# Fitting a nanobody to the helices of an Oleiphilus protein

The surface this nanobody covers is mostly helical, with hydrophobic patches set among charged side chains. It belongs to a carboxymuconolactone decarboxylase-like domain-containing protein from an unclassified Oleiphilus.

Target sequence: MSEQNKNLHATEDRKDVIAKLQELSPDFVGMISEFALGKVFDRPVLDDKLKEVVAITALISLGTERLLGHLESALADGFSKDELAEIIMLASIYLGFPRAIDAMLMLHEVASVQSNTAGLQGEK

Starting nanobody: QVQLVESGGGLVQAGGSLRLSCAASGFRFYGALLAWYRQAPGKEREWVAAITRVLGGTRYADSVKGRFTISRDNAKNTVYLQMNSLKPEDTAVYYCNVERGFLNIPIDEYWGQGTQVTVSA

Here is the predicted structure of the unmutated complex.
């Protein structure tokens, strides 16, 4: 069903990740669904673009591989490569260049994969 | 909880138009993907169009690009698929889909019940 929406780069099969988490602990997945999404991200005061900037900045700071998939999702949601690069540049003056360089390289990887396959689904 | 209800299907002659609606509720997070899929008899379900909540970006399958338009009415929390220049090969059950994610993990996925579109030659 969702195979047509599959991620077009080789970083991660999103359906496999959720299946593994559900197998290990449905309660943990429920905590994400009910609290992170339902009680925090659904709050109406900030617009969704601002929420995304906060999330990206925090993930840069942590140096987690989750940033790669998040940048990929942000591009798919309509952020431009240039906008994401500007976010990383701004974050660098507070978080430091090592984390920012890693984030830039992740962005380059994700943007290169999407550029190479951009015409397959008629996506813009 | 998210609820999705499709409507607007029916029988139309080739070259005609239909507008599908999908009324969604309980939906307020960023990164959510609203999409239309279709399934013709004896075929696998295929993606048709998508719209994001964050920036409202739209994407279309090549087979419908230029003929179909996905849109959203925020006041009614409803997603639309305007289908113009319909062809017999567009005949299918059309489904609305919502995927809610966190850190690019598809935490929740919801489907509507489907609405039949039949395009006669």
């Amino acid at each position: 069903m969702s195979e047509q929406n599959k991620n077009l780069h080789a970083t991660e099969d999103r359906k496999d990740v959720i299946a593994k988490l559900q197998e290990l602990s449905p309660d943990f997945v429920g905590m994400i669904s009910e609290f992170a999404l339902g009680k925090v991200f659904d709050r109406p005061v900030l617009d969704d673009k601002l929420k995304e900037v906060v999330a990206i900045t925090a993930l840069i700071s942590l140096g987690t591989e989750r940033l790669l998939g998040h940048l990929e999702s942000a591009l798919a949601d309509g952020f431009s490569k240039d906008e994401l690069a500007e976010i990383i540049m701004l974050a660098s003056i507070y978080l430091g260049f090592p984390r920012a360089i890693d984030a830039m390289l992740m962005l380059h990887e994700v943007a290169s994969v999407q550029s190479n396959t951009a015409g397959l689904q008629g996506e813009k | 909880q998210v609820q999705l209800v499709e409507s607007g299907g029916g029988l139309v002659q080739a070259g005609g138009s239909l507008r599908l609606s999908c009324a969604a509720s309980g939906f307020r997070f960023y990164g959510a993907l609203l999409a239309w899929y279709r399934q013709a008899p004896g075929k696998e379900r295929e993606w048709v169009a998508a719209i994001t909540r964050v920036l409202g970006g739209t994407r279309y399958a090549d087979s419908v690009k230029g003929r179909f338009t996905i849109s959203r009415d925020n006041a009614k929390n409803t997603v639309y698929l305007q289908m113009n220049s319909l062809k017999p090969e567009d005949t299918a059950v059309y489904y609305c889909n919502v995927e809610r994610g966190f850190l690019n993990i598809p935490i929740d996925e919801y489907w509507g019940q489907g609405t039949q579109v039949t395009v006669s030659a």

Numbering runs sequentially along each chain, without an antibody scheme. Of the nanobody's three binding loops, CDR1 rests on target Phe41 and Glu52, CDR2 sits around target Asp77, and CDR3 spans a broad area including target Arg14 and Leu37. All structures are computer models, and their binding effects are predicted, not measured.

## CDR3 and its neighboring loops

Problem: True or false: the Asn104His, Glu109Gln mutant would outperform the starting nanobody.

Solution: False, the two are predicted to tie. In CDR3, His104 keeps the backbone hydrogen bond to target Arg14 and adds another, but loses the bond to target Gly69 and contact with Ser73. Position 109 hardly reaches the target either way. The pose shifts, and gains and losses may cancel. The start remains the best design so far.

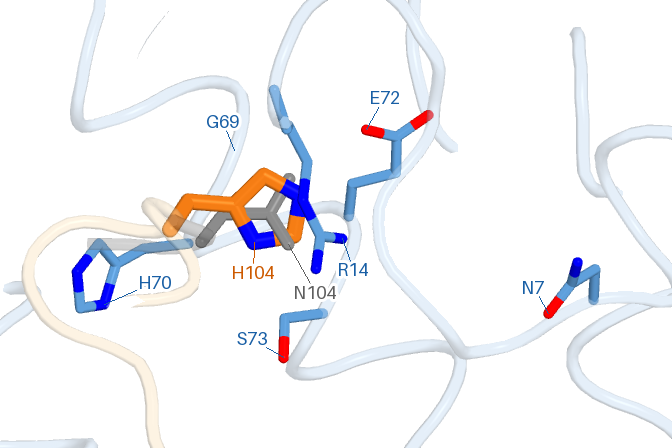
Asn104His near target Arg14, Gly69 and Ser73, with the old side chain gray, the new one orange and target residues blue. These views use one predicted model apiece and draw its polar contacts as dashes; some don't hold up in repeat predictions, and the text doesn't count them.

Problem: Do Arg28Leu, Leu33Pro and Leu103Phe bring about stronger binding?

Solution: No, predicted binding weakens. Leu103 originally lies against target Leu59 and Arg66, while the two CDR1 residues only graze the surface. The mutant cannot be placed reliably, so its contacts offer no explanation.

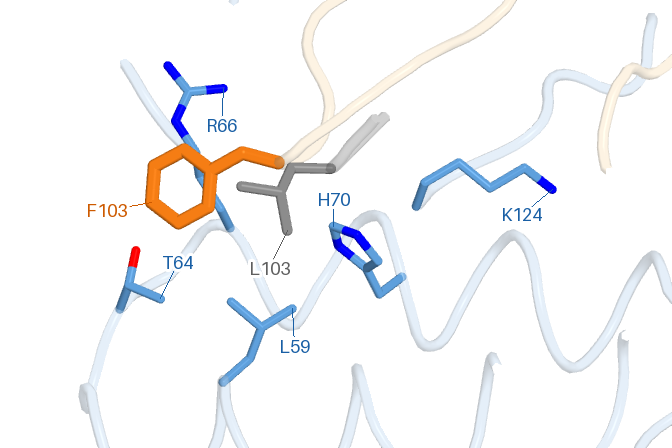
Leu103Phe beside target Leu59, Thr64 and Arg66.

Problem: Are Tyr30Val, Asn104Tyr and Asp108His likely to harm binding?

Solution: Yes, the predicted harm is large. All three replace residues with established partners: target Phe41 and Glu52 for Tyr30, target Arg14, Gly69 and Ser73 for Asn104, and target Ser33 for Asp108. No dependable pose emerges to show which loss matters.

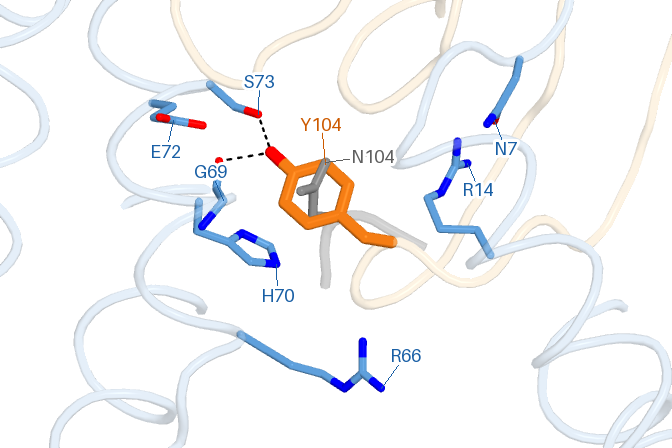
Asn104Tyr among target Arg14, Gly69, His70 and Ser73.

Problem: Suppose Leu55Gly, Arg100Leu and Asn104Pro are introduced. What happens to binding?

Solution: It is predicted to weaken sharply. The pose is uncertain, but chemistry suggests reasons. Glycine removes the side chain touching target Lys49 and Gly78, leucine cannot keep the salt bridge to target Asp42, and proline constrains the CDR3 backbone.

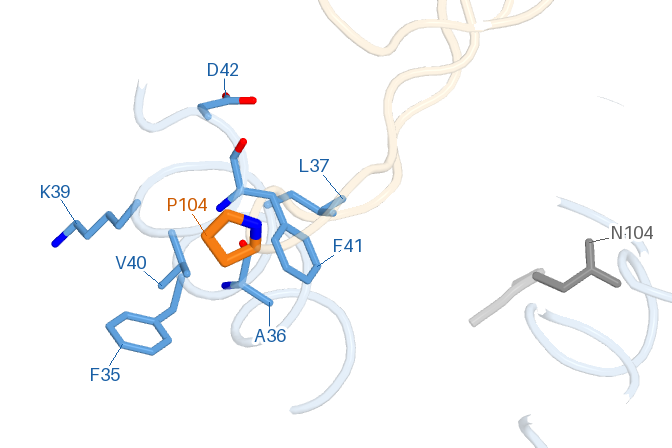
The Asn104Pro mutant laid onto the earlier pose, with target Leu37, Phe41 and Asp42.

Problem: Do Tyr30His and Pro106Ile make the nanobody less effective at binding?

Solution: Yes, it is predicted to be less effective. The mutations replace the ring against target Phe41 and the proline against target Arg14 and Ile18. Losing proline might loosen CDR3, though there is no trustworthy pose to check.

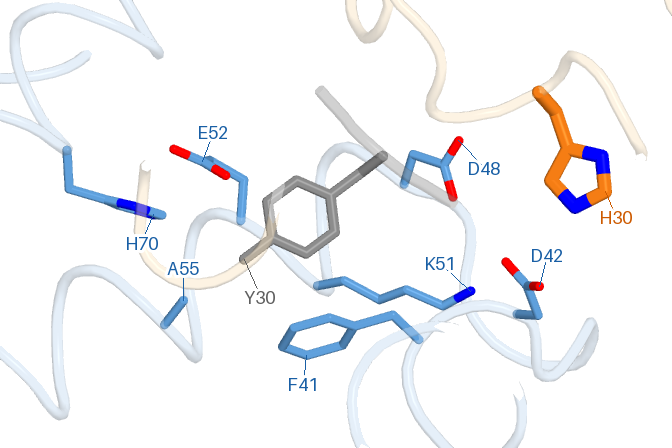
Tyr30His overlaid on the earlier pose, near target Phe41 and Glu52.

Problem: Do Arg53His and Pro106Arg improve or worsen binding?

Solution: They worsen predicted binding. Arg53 in CDR2 only brushes target Asp48, while Arg106 would put a positive charge near target Arg14. Repulsion is plausible, but the mutant's placement is unresolved.

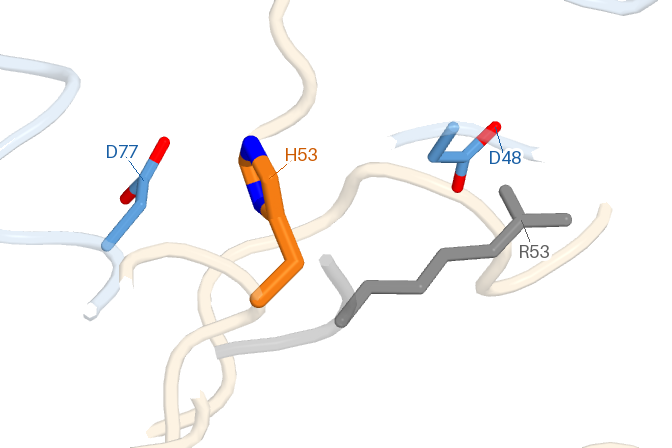
Arg53His overlaid on the earlier pose, with target Asp48 and Asp77.

## CDR1 and the surface around target Phe41 and Asp42

Problem: True or false: Tyr30Trp with Leu103Phe would outperform the best design so far, still the start.

Solution: False, their predicted binding is about equal. In a shifted pose, Trp30 keeps target Phe41, trades Glu52 for Leu37 and hydrogen-bonds to Asp42. Phe103 retains target Leu59 and Arg66 and adds Thr64. Larger aromatics appear tolerated, but CDR3 loses some packing against target Leu37 and Ile18. Neither mutation is kept.

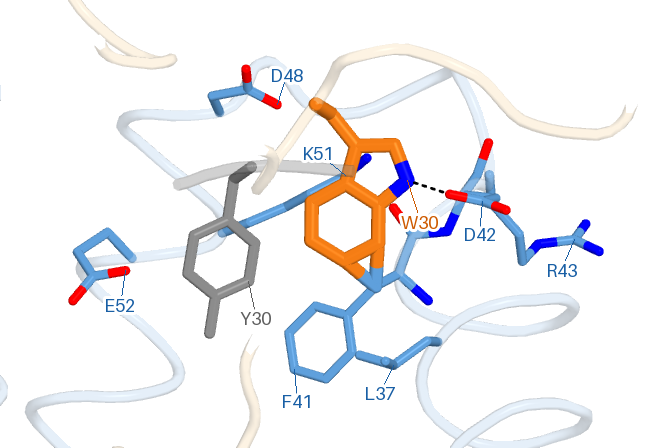
Tyr30Trp beside target Leu37, Phe41 and Asp42.

Problem: Do Tyr30Asn, Gly101Lys and Phe102Arg produce stronger binding?

Solution: No, modelled binding is far weaker, with no reliable pose. Phe102 originally sits on target Ile32, Ala36 and Leu37, a greasy patch that Gly101 skims. Two positive charges probably suit it poorly, and Asn30 also removes the ring against target Phe41.

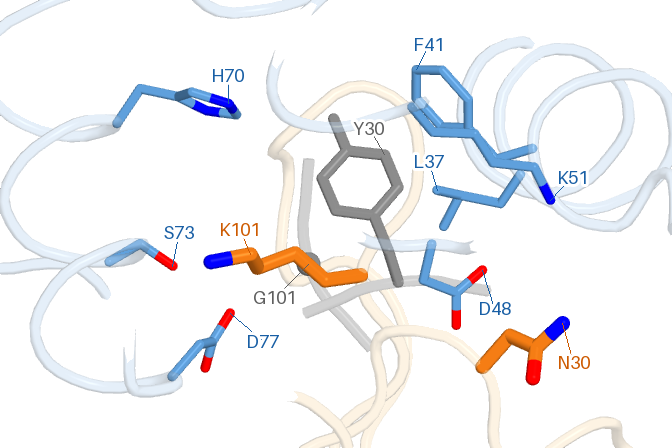
Tyr30Asn and Gly101Lys overlaid on the earlier pose, with target Leu37, Phe41 and His70.

Problem: Are Arg28Gly and Gly57Val likely to be harmful?

Solution: No, they are predicted to be beneficial. Arg28 makes only glancing contacts, whereas the Gly28 backbone hydrogen-bonds to target Asp42 in a shifted pose. Glycine's flexibility may let CDR1 settle closer. In CDR2, Val57 now brushes target Asp77 and Gly78, and nanobody Arg100 gains a bond to the backbone of target Leu37. Both mutations carry forward.

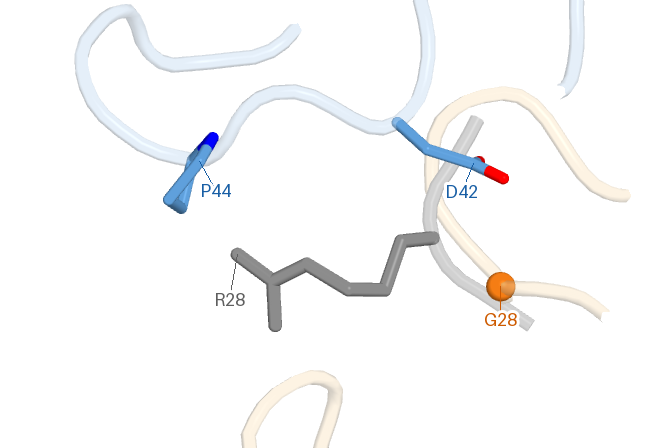
Arg28Gly near target Asp42 and Pro44.

Problem: Suppose Gly28Glu and Gly31Thr are added. How does binding respond?

Solution: It is expected to weaken. Thr31 makes a new hydrogen bond to target Asp42, but Glu28 loses its backbone bond to that residue and brings a negative charge close to it. The repulsion may outweigh the gain.

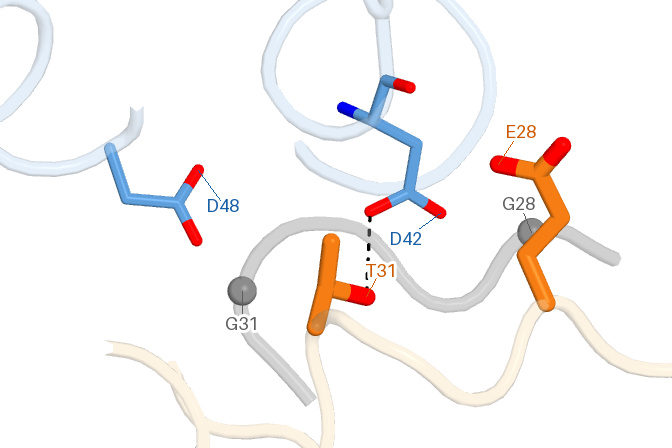
Gly31Thr and Gly28Glu near target Asp42 and Asp48.

## Around target Arg14, His70 and Asp77

Problem: Do Gly26Ser and Gly101Ser render the nanobody less effective?

Solution: No, it is predicted to bind more effectively. Gly101 only skims target Leu37, while Ser101 hydrogen-bonds to target Arg14. That bond may help, although nanobody Arg100 loses its bond to target Leu37. Ser26 in CDR1 makes no lasting contact but could act indirectly. Both serines join the best design so far.

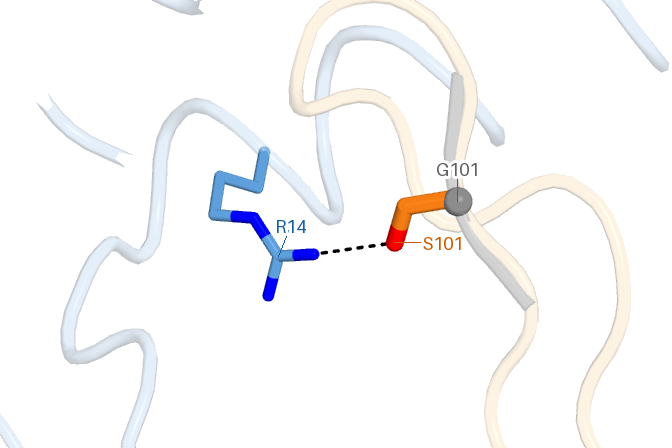
Gly101Ser beside target Arg14.

Problem: Do Thr52His, Asn97Tyr and Asn104Ser improve binding or worsen it?

Solution: The prediction is that they worsen it. His52 still touches target Asp77 but lacks threonine's hydrogen bonds to it. The shorter Ser104 gains a bond to target Ser73 while losing side-chain bonds to Arg14 and Glu72. Nanobody Ser101 also releases target Arg14, and position 97 stays out of steady contact. A thinner polar network probably explains the decline.

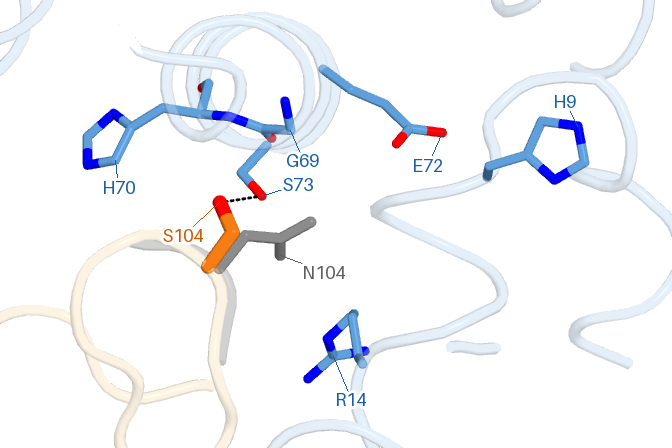
Asn104Ser among target Arg14, Glu72 and Ser73.

Problem: True or false: the Arg53Ser, Leu55Asn, Asn104Gln mutant would outperform the best design so far.

Solution: True, it is predicted to bind better. Ser53 gives up a backbone bond to target Asp77, but Asn55 adds a bond to that residue's backbone, something a leucine side chain cannot do. The longer Gln104 exchanges bonds to target Arg14, Gly69 and Glu72 for bonds to His70. Nanobody Tyr30 also gains a bond to the backbone of target Glu52. The amides may fit these polar sites better, and all three mutations are kept.

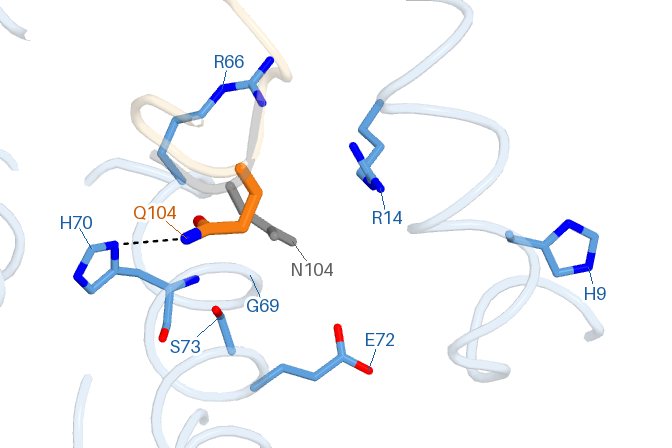
Asn104Gln among target Gly69, His70 and Ser73.

## Where CDR1 and CDR2 meet target Asp48

Problem: Do Gly31Arg and Ser53Asp strengthen binding?

Solution: No, computed binding weakens. Arg31 forms a salt bridge with target Glu52, but the pose shifts and nanobody Tyr30 loses its bonds there. The bridge from nanobody Glu99 to target Arg14 also disappears. Asp53 puts a negative charge near target Asp48, which serine only grazes, probably adding repulsion.

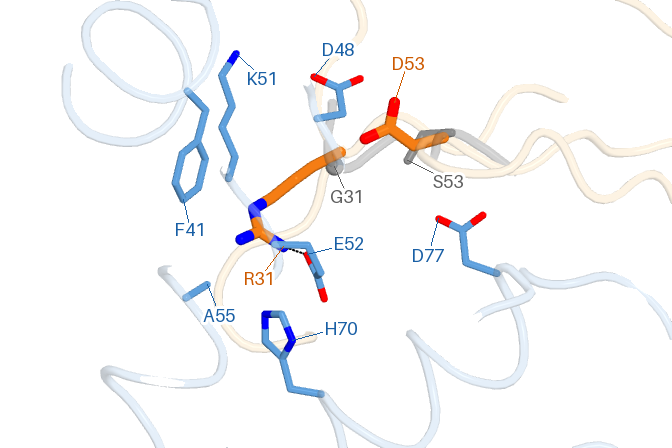
Gly31Arg and Ser53Asp near target Phe41, Asp48 and Glu52.

Problem: Are Leu33Trp and Val54Trp likely to hurt binding?

Solution: Yes, predicted binding falls steeply. Val54 nestles among target Asp48, Lys49, Asp77 and Phe79, whereas Trp54 touches only Asp77, suggesting it is too bulky. The pose shifts, and nanobody Thr52 and Asn55 lose bonds to target Asp77. Position 33 goes from marginal contact to none that lasts.

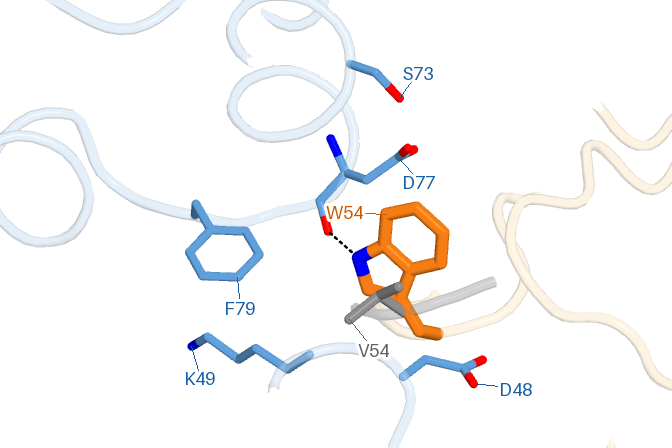
Val54Trp near target Lys49, Asp77 and Phe79.

Problem: Suppose the nanobody receives Tyr30Phe, Gly31Leu and Asp108Tyr. What happens?

Solution: Binding is expected to weaken greatly. Phe30 still meets target Phe41 but, lacking the hydroxyl, loses the bonds to target Glu52. Tyr108 touches target Ser33 without aspartate's hydrogen bond, and CDR3 loses packing against target Ile18, Leu21 and Ser73. Leu31's new contacts with target Phe41 and Asp48 apparently cannot compensate.

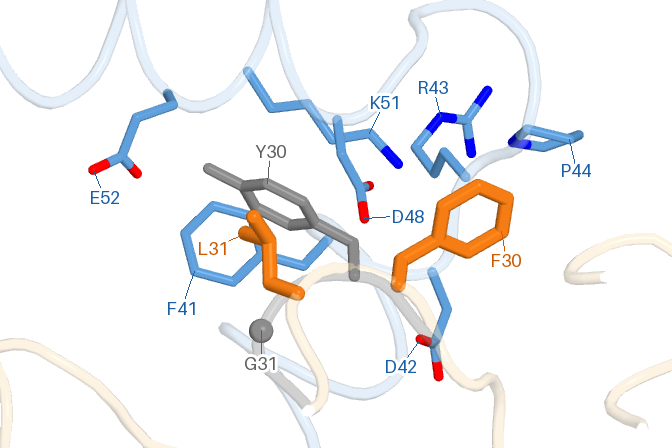
Tyr30Phe and Gly31Leu near target Phe41, Asp48 and Glu52.

Problem: Do Tyr30Asp and Ser53Ile make binding less effective?

Solution: Yes, far less effective in the prediction. Asp30 gains a salt bridge to target Lys51, but sits near negatively charged target Asp48 and loses tyrosine's contacts with Phe41 and Glu52, probably a poor trade. Ile53 remains peripheral, while nanobody Glu99 loses its bridge to target Arg14.

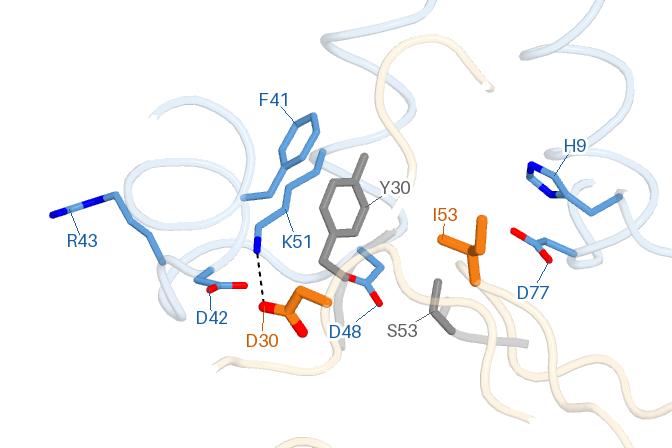
Tyr30Asp and Ser53Ile near target Asp48, Lys51 and Asp77.

## The whole interface

The best design overall carries Gly26Ser, Arg28Gly, Arg53Ser, Leu55Asn, Gly57Val, Gly101Ser and Asn104Gln. Its interface is modelled with confidence, and it is predicted to bind far better than the start.

Final nanobody: QVQLVESGGGLVQAGGSLRLSCAASSFGFYGALLAWYRQAPGKEREWVAAITSVNGVTRYADSVKGRFTISRDNAKNTVYLQMNSLKPEDTAVYYCNVERSFLQIPIDEYWGQGTQVTVSA

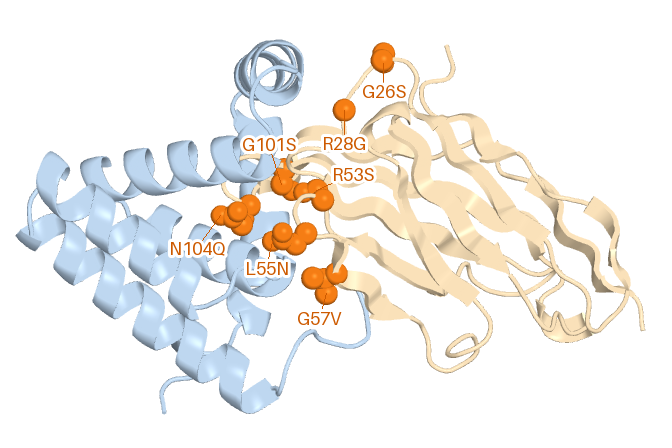
The final complex, with the target pale blue, the nanobody pale orange and side chains that differ from the start as orange spheres.

Every mutant combines mutations, so individual preferences are inferences. In CDR3, the predictions favor hydrophobic residues at 102, 103 and 105 to 107, covering target Ile18, Ile32, Leu37 and Leu59. Around them, nanobody Glu99 and Arg100 pair with target Arg14 and Asp42, and nanobody Asp108 bonds to target Ser33. A small residue seems to suit 101, and an amide reaching target His70 suits 104.

In CDR1, they favor glycine at 28 and an aromatic that can hydrogen-bond at 30, with tyrosine retained and tryptophan apparently tolerated. In CDR2, they favor compact Thr52, Val54 and Asn55 gathered around target Asp77.

The predictions argue against acids near target Asp42 or Asp48, positive charges on CDR3's hydrophobic face, bulk at nanobody position 54 and replacing Pro106. They also disfavor new salt bridges that come at the cost of established packing and hydrogen bonds.